User: The target is the mycofactocin biosynthesis chaperone MftB: MRSESVCLLNEGVQVRSERFGLLFYDYRGPRLYFLPTKDLIKDHFFNGKHTVSNLIEYICAKHREWPCLMVKKWLNHALDMLEGKGLIYEQSVC

The starting antibody Fv, numbered sequentially along each chain, is: VH: EVQLVQSGAEVKKPGASVKVSCKASGYDFLLYNMHWVRQAPGQGLEWIGYINLFFGEKTYARKFQGRVTMTADTSTSTVYMELSSLRSEDTAVYYCARTDIFEPAPLDYWGQGTLVTVSS VL: DVQVTQSPSSLSASVGDRVTITCRSSQSINLLFGNDGLSWYLHKPGKAPQLLIYEVSSRASGVPDRFSGSGSGTDFTLTISSLQPEDFATYYCQQYDNDLYTFGQGTKVEIK

A model of the two together, with the target as the first chain:
């Protein structure tokens, strides 16, 4: 299950937090990608120390005005797209 | 399958407003951005702006700033574009089109278009 | 703001011809990593526009391999290697730059 996974940068990829989202540098292409996440996902999330479920719980606690099911769907979509672009990979922790 | 279905043709007088709808289906509505693009007779495609559906944030082309408002109804998966203070130059076919939230992203699916005619 | 200019504005061609359309932007948004924000669309009267090429050279799903895109910096090209009857249409390039979408003026491809 994705919720019990961590997300790691693929080799040759770097990420930086910016004012309105995350900037990914893919030196393999080279390519530059921007994901407009505001402050919901910090660049250090991709160091693998926190699971997807940890991040969902954090966002839902900070933004009680958002349905947590929608936060989960939105985050899973963003992570699927990052993986599809070859920027990250998942690693199960269980 | 992804579908964007727009409201029917409109005829308006100068100075009036028009509100065009775009109903999305076949995907998770909040996970994509929705754009509006128009084509006046004999002219090319002209980008109007977009709405980020998850955050509710909007970006409008400078030409339309102050005259356009984009809104959404998540319960019906519908985006609206309202253009006010209509002039004859606003006669055009108006399209909705979606993008992924990543940048850069292409306009991958388009609505069928809505003809708006502004005449006296 | 970015300006995007297509050349030619129109052309006449026969089925089987190789067609080349150029797009020049006034600015590049990905100088360090290439020009990923450039797309090409096909538009026929009475139909919705259709995405052909994104990220300069990537074909959209279902687009035939006779369509190809290339370019870098400020100069980009759409090539149709062997024109088919269904390819007579108006083609638009579109550049993405900092949340702004800018279309070229269009290139009408007509039957000779």

Expert: Every structure and effect described here is computed by a predictive model, not measured.

User: What does heavy-chain L31Y do?

Expert: It is predicted to be harmful. The CDR-H1 leucine rests against the target's helical K73, W74 and H77. Tyrosine may fit poorly there, but the mutant cannot be placed reliably.

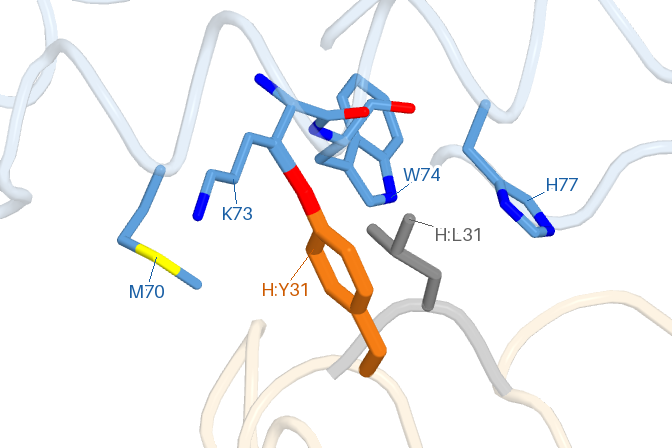
Heavy-chain L31Y, with the old side chain gray, the new one orange, and target K73, W74 and H77 blue. In every panel, a dashed line is a polar contact in that particular model; only those that persist from model to model count as bonds in the text.

User: And light-chain F33P?

Expert: Predicted affinity holds about level, so the starting design remains the current lead. Proline gives up this CDR-L1 position's contact with target L32, but neighboring light-chain L32 takes it over, perhaps compensating.

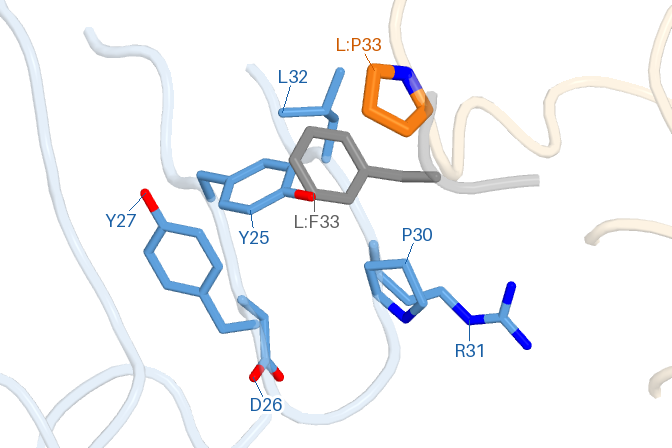
Light-chain F33P near target P30, R31 and L32.

User: What about heavy-chain L31N, F54I and E103I together?

Expert: Predicted affinity falls. The original residues touch, respectively, the target's K73–H77 stretch, its W66 and W74, and its F34. With no dependable structure for the mutant, the cause is unclear.

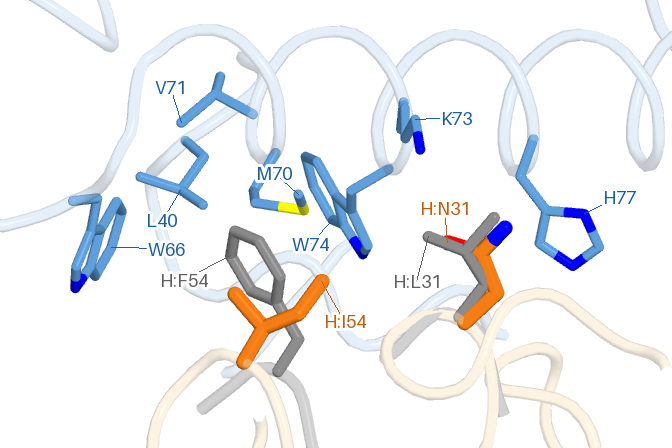
Heavy-chain L31N and F54I near target W66, W74 and H77.

User: How does light-chain F33M fare?

Expert: It is predicted to be harmless, with no gain to keep. Methionine touches target L32 as phenylalanine does, so an aromatic ring seems unnecessary.

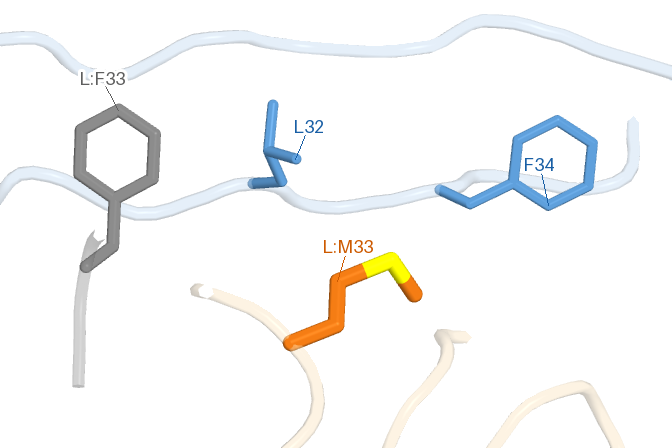
Light-chain F33M near target L32 and F34, with the old binder overlaid on the new pose.

User: And heavy-chain L31T, F54Y and F55L?

Expert: The combination is predicted to be harmful. It alters the leucine on the target helix and both CDR-H2 phenylalanines covering target W66 and W74. The mutant's placement is uncertain, and no single mutation can be blamed.

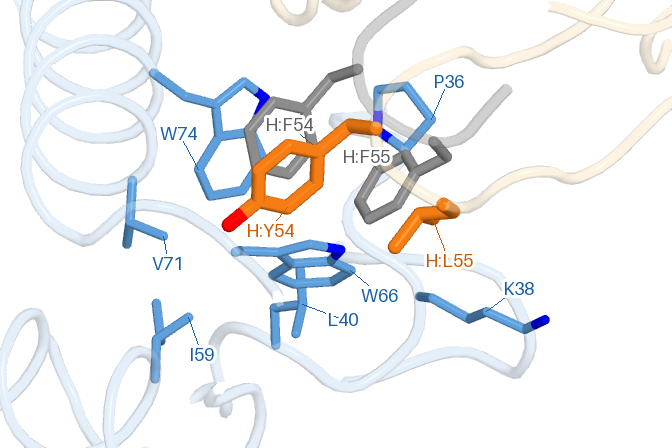
Heavy-chain F54Y and F55L near target L40, W66 and W74.

User: What happens with heavy-chain L30F?

Expert: Predicted affinity rises sharply, and this becomes the current lead. Leucine reaches only target M70, while phenylalanine also meets K73 and W74. The larger ring probably lets CDR-H1 bury more of the helix's nonpolar surface.

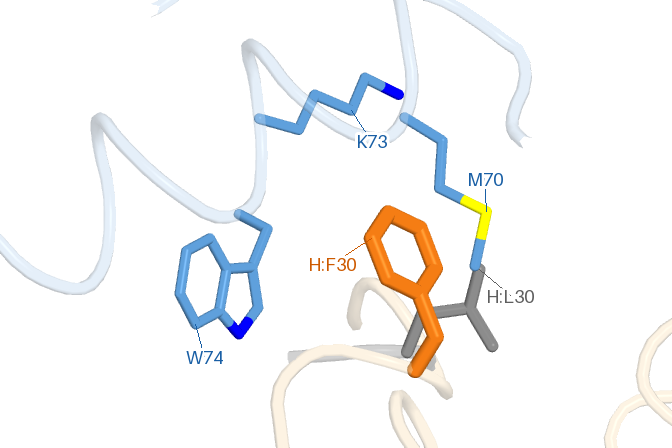
Heavy-chain L30F beside target M70, K73 and W74.

User: And heavy-chain L31A?

Expert: It is predicted to be very harmful. Leucine lies against target W74 and H77 in the current lead. Alanine is presumably too short to do so, though no reliable pose confirms this.

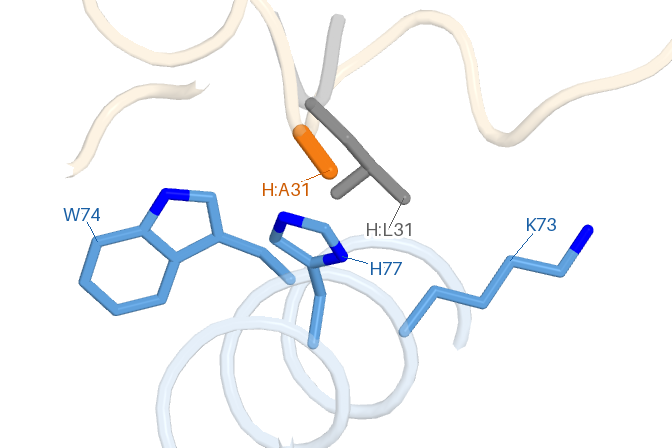
Heavy-chain L31A beside target K73, W74 and H77.

User: What about heavy-chain L31M and D100W with light-chain D36R?

Expert: Predicted affinity falls steeply. Besides the leucine's packing, this puts at risk heavy-chain D100's hydrogen bond to target H77 and light-chain D36's salt bridge to target R31. Arginine facing arginine could repel, but the mutant has no trustworthy structure and the effects cannot be separated.

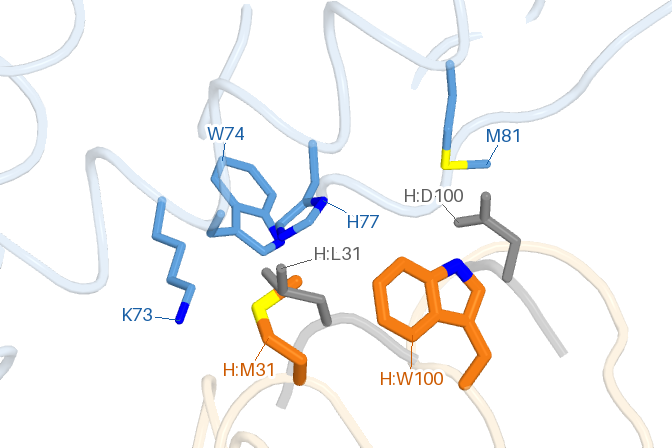
Heavy-chain L31M and D100W near target W74, H77 and M81.

User: What does heavy-chain E103F do?

Expert: It is predicted to be very helpful and joins the current lead. The CDR-H3 glutamate touches target F34 and pairs with its backbone, whereas phenylalanine settles among target Y33, L35, M81 and K85. Reaching this largely nonpolar patch may explain the gain, although other contacts rearrange too.

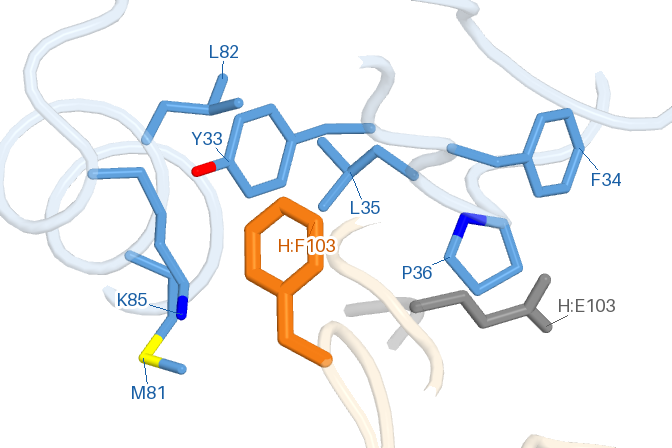
Heavy-chain E103F among target Y33, F34, L35, M81 and K85.

User: And light-chain E55D?

Expert: Predicted affinity falls. The CDR-L2 glutamate forms a salt bridge with target K85, while aspartate makes no lasting contact. It has the same charge but, one carbon shorter, probably lacks the reach.

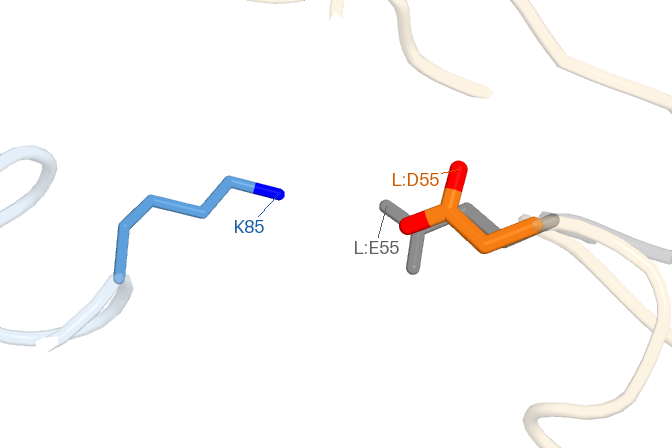
Light-chain E55D near target K85.

User: How about heavy-chain F54Y and F55V with light-chain N35S?

Expert: Together they are predicted to be very harmful. Tyrosine loses target M70, valine loses target W66, and serine drops asparagine's hydrogen bond to the target F34 backbone. The antibody also shifts, and its new contacts apparently fail to compensate. Each mutation's share is unknown.

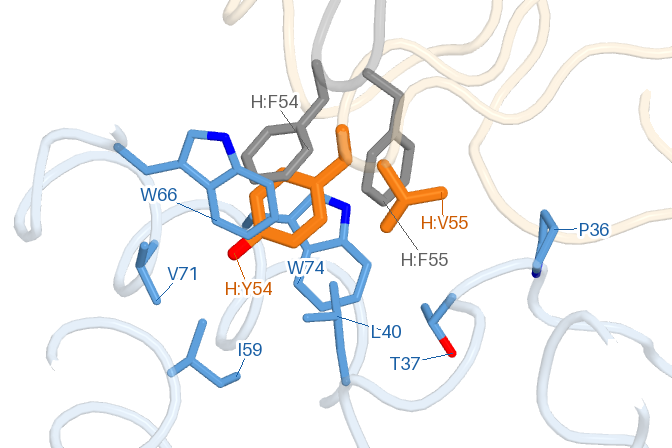
Heavy-chain F54Y and F55V near target L40, W66 and W74.

User: What about light-chain L32G?

Expert: This mutant's predicted affinity falls. Leucine contacts target P30 and R31 and pairs backbone to backbone with target L32. Glycine only grazes the target, and two nearby hydrogen bonds disappear, suggesting that its flexibility loosens CDR-L1.

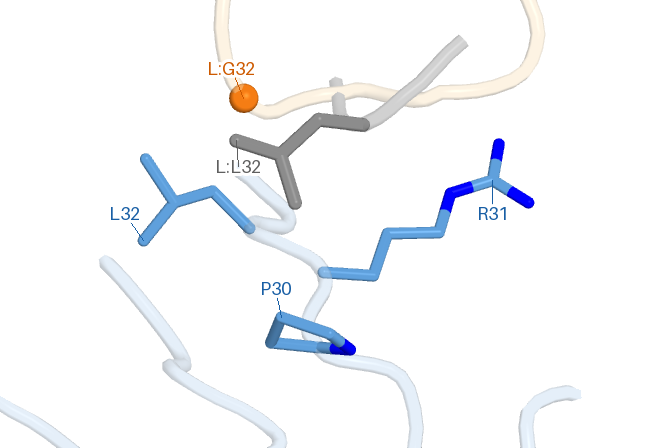
Light-chain L32G beside target P30, R31 and L32.

User: And light-chain G34L?

Expert: Predicted affinity is essentially unchanged, so the current lead stays. Leucine keeps glycine's backbone hydrogen bond to target L32 and adds packing against target R31 and Y33. Contacts lost elsewhere may offset these additions.

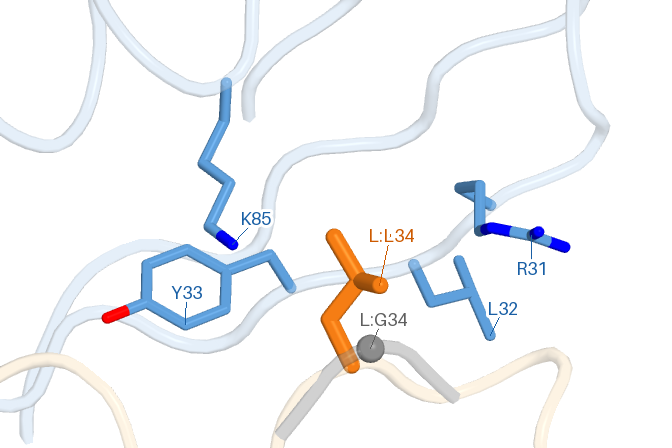
Light-chain G34L beside target R31, L32 and Y33.

User: How does light-chain L32V fare?

Expert: It is predicted to be harmless, but is not carried forward. Valine loses target P30 while retaining the R31 contact and the backbone bond to target L32. A smaller hydrophobic side chain apparently suffices where glycine does not.

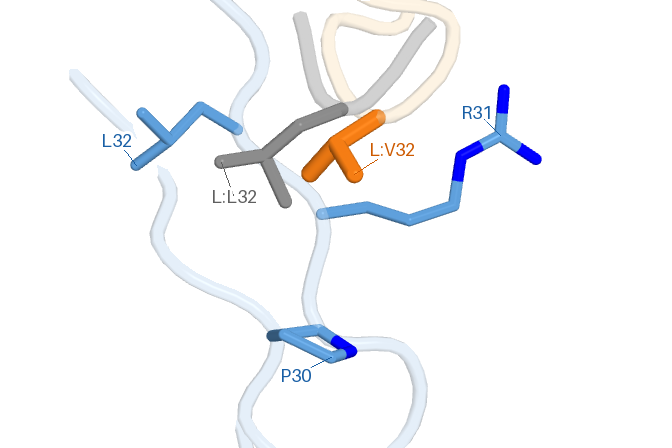
Light-chain L32V beside target P30, R31 and L32.

User: What about heavy-chain L31N alone?

Expert: It is predicted to be harmful. Asparagine keeps leucine's contact with target H77 but loses W74. The two are similar in size, so the polar amide is probably a poorer partner for tryptophan.

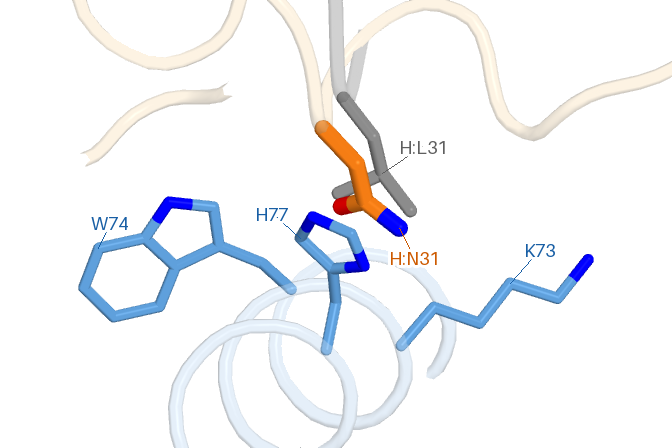
Heavy-chain L31N beside target K73, W74 and H77.

User: And heavy-chain T99S and F103E with light-chain G34L?

Expert: Predicted affinity rises, making this mutant the current lead. Heavy-chain position 103 gives up target Y33 and L35, but the restored glutamate now stays against M81 and forms a salt bridge with K85, which light-chain E55 relinquishes. The new leucine covers target R31 and Y33, while heavy-chain position 99 has no consistent contact before or after. The mutations may cooperate, since glutamate trails phenylalanine in the earlier setting and G34L alone is neutral, but none can be credited individually.

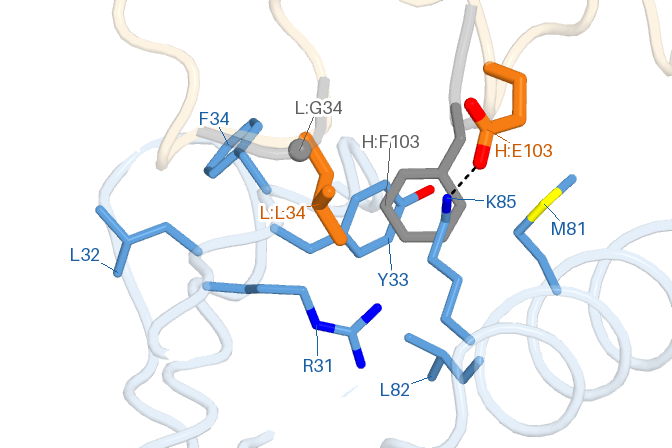
Heavy-chain F103E and light-chain G34L near target R31, Y33, M81 and K85.

User: What about heavy-chain F55Y and F102V with light-chain L32I?

Expert: The set is predicted to be harmful. Heavy-chain F102 nestles among target L35, P36, W74, H77, A78 and M81, whereas valine touches only Y33. That is a plausible cause, but not an isolated one: isoleucine also loses the backbone bond to target L32, while tyrosine adds a hydrogen bond to the target T37 backbone.

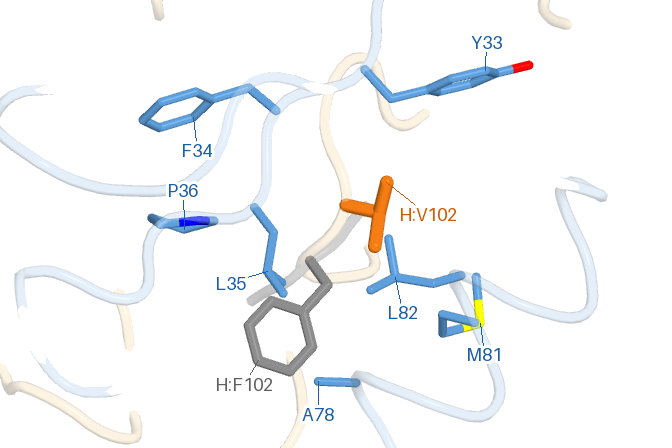
Heavy-chain F102V near target Y33, L35, P36, A78 and M81.

User: And heavy-chain F54L?

Expert: Predicted affinity falls. Leucine still meets target W66 and W74 but no longer reaches M70. Phenylalanine's broad ring probably suits this aromatic, sulfur-containing surface better.

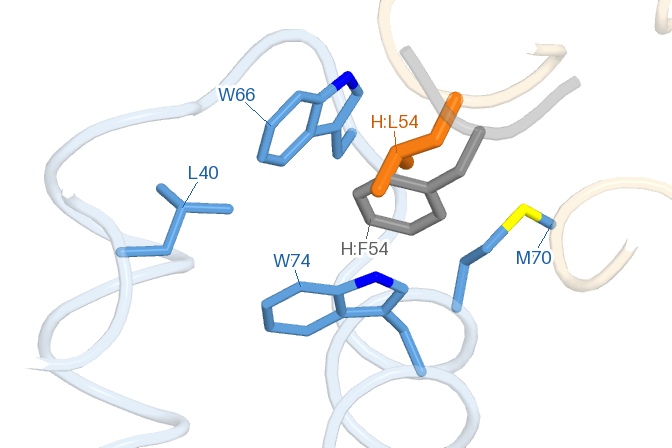
Heavy-chain F54L beside target W66, M70 and W74.

User: Which design comes out best overall?

Expert: The one carrying heavy-chain L30F and T99S and light-chain G34L, with heavy-chain position 103 back at glutamate. Its predicted affinity is far above the start's, and its interface is modelled with confidence.

Its sequence is: VH: EVQLVQSGAEVKKPGASVKVSCKASGYDFFLYNMHWVRQAPGQGLEWIGYINLFFGEKTYARKFQGRVTMTADTSTSTVYMELSSLRSEDTAVYYCARSDIFEPAPLDYWGQGTLVTVSS VL: DVQVTQSPSSLSASVGDRVTITCRSSQSINLLFLNDGLSWYLHKPGKAPQLLIYEVSSRASGVPDRFSGSGSGTDFTLTISSLQPEDFATYYCQQYDNDLYTFGQGTKVEIK

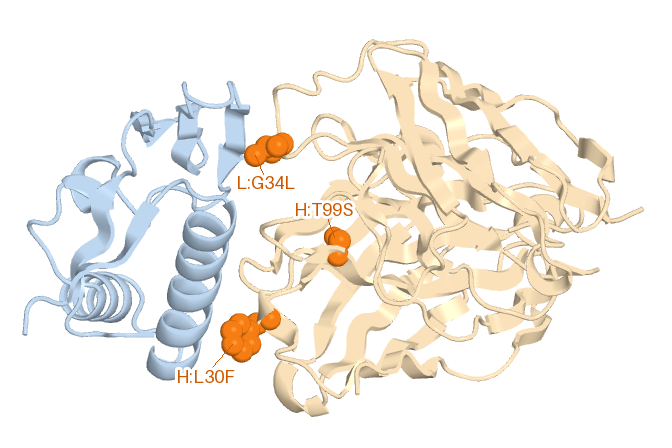
The final complex, with the target pale blue, the binder pale orange, and side chains that differ from the start as orange spheres.

User: What does this target want from a binder?

Expert: The predictions favor hydrophobic coverage of the target's M70–M81 helix and nearby W66. On the heavy chain, that means phenylalanine at 30 and 54 and leucine at 31. Phenylalanines at 55 and 102 also look important, though they are changed only in combinations. Heavy-chain position 103 does best when it reaches target M81 and K85, as phenylalanine or glutamate depending on the surrounding residues.

Along the target's R31–F34 strand, they favor backbone hydrogen bonds from CDR-L1, supported by leucine or valine at light-chain position 32, while light-chain position 33 is tolerant. Acidic heavy-chain D28, E57 and E103 complete the modelled interface, pairing with target K73, K38 and K85 respectively.

They disfavor replacing heavy-chain L31, shrinking the central aromatic side chains, putting glycine at light-chain position 32, and shortening an acidic side chain that must reach target K85.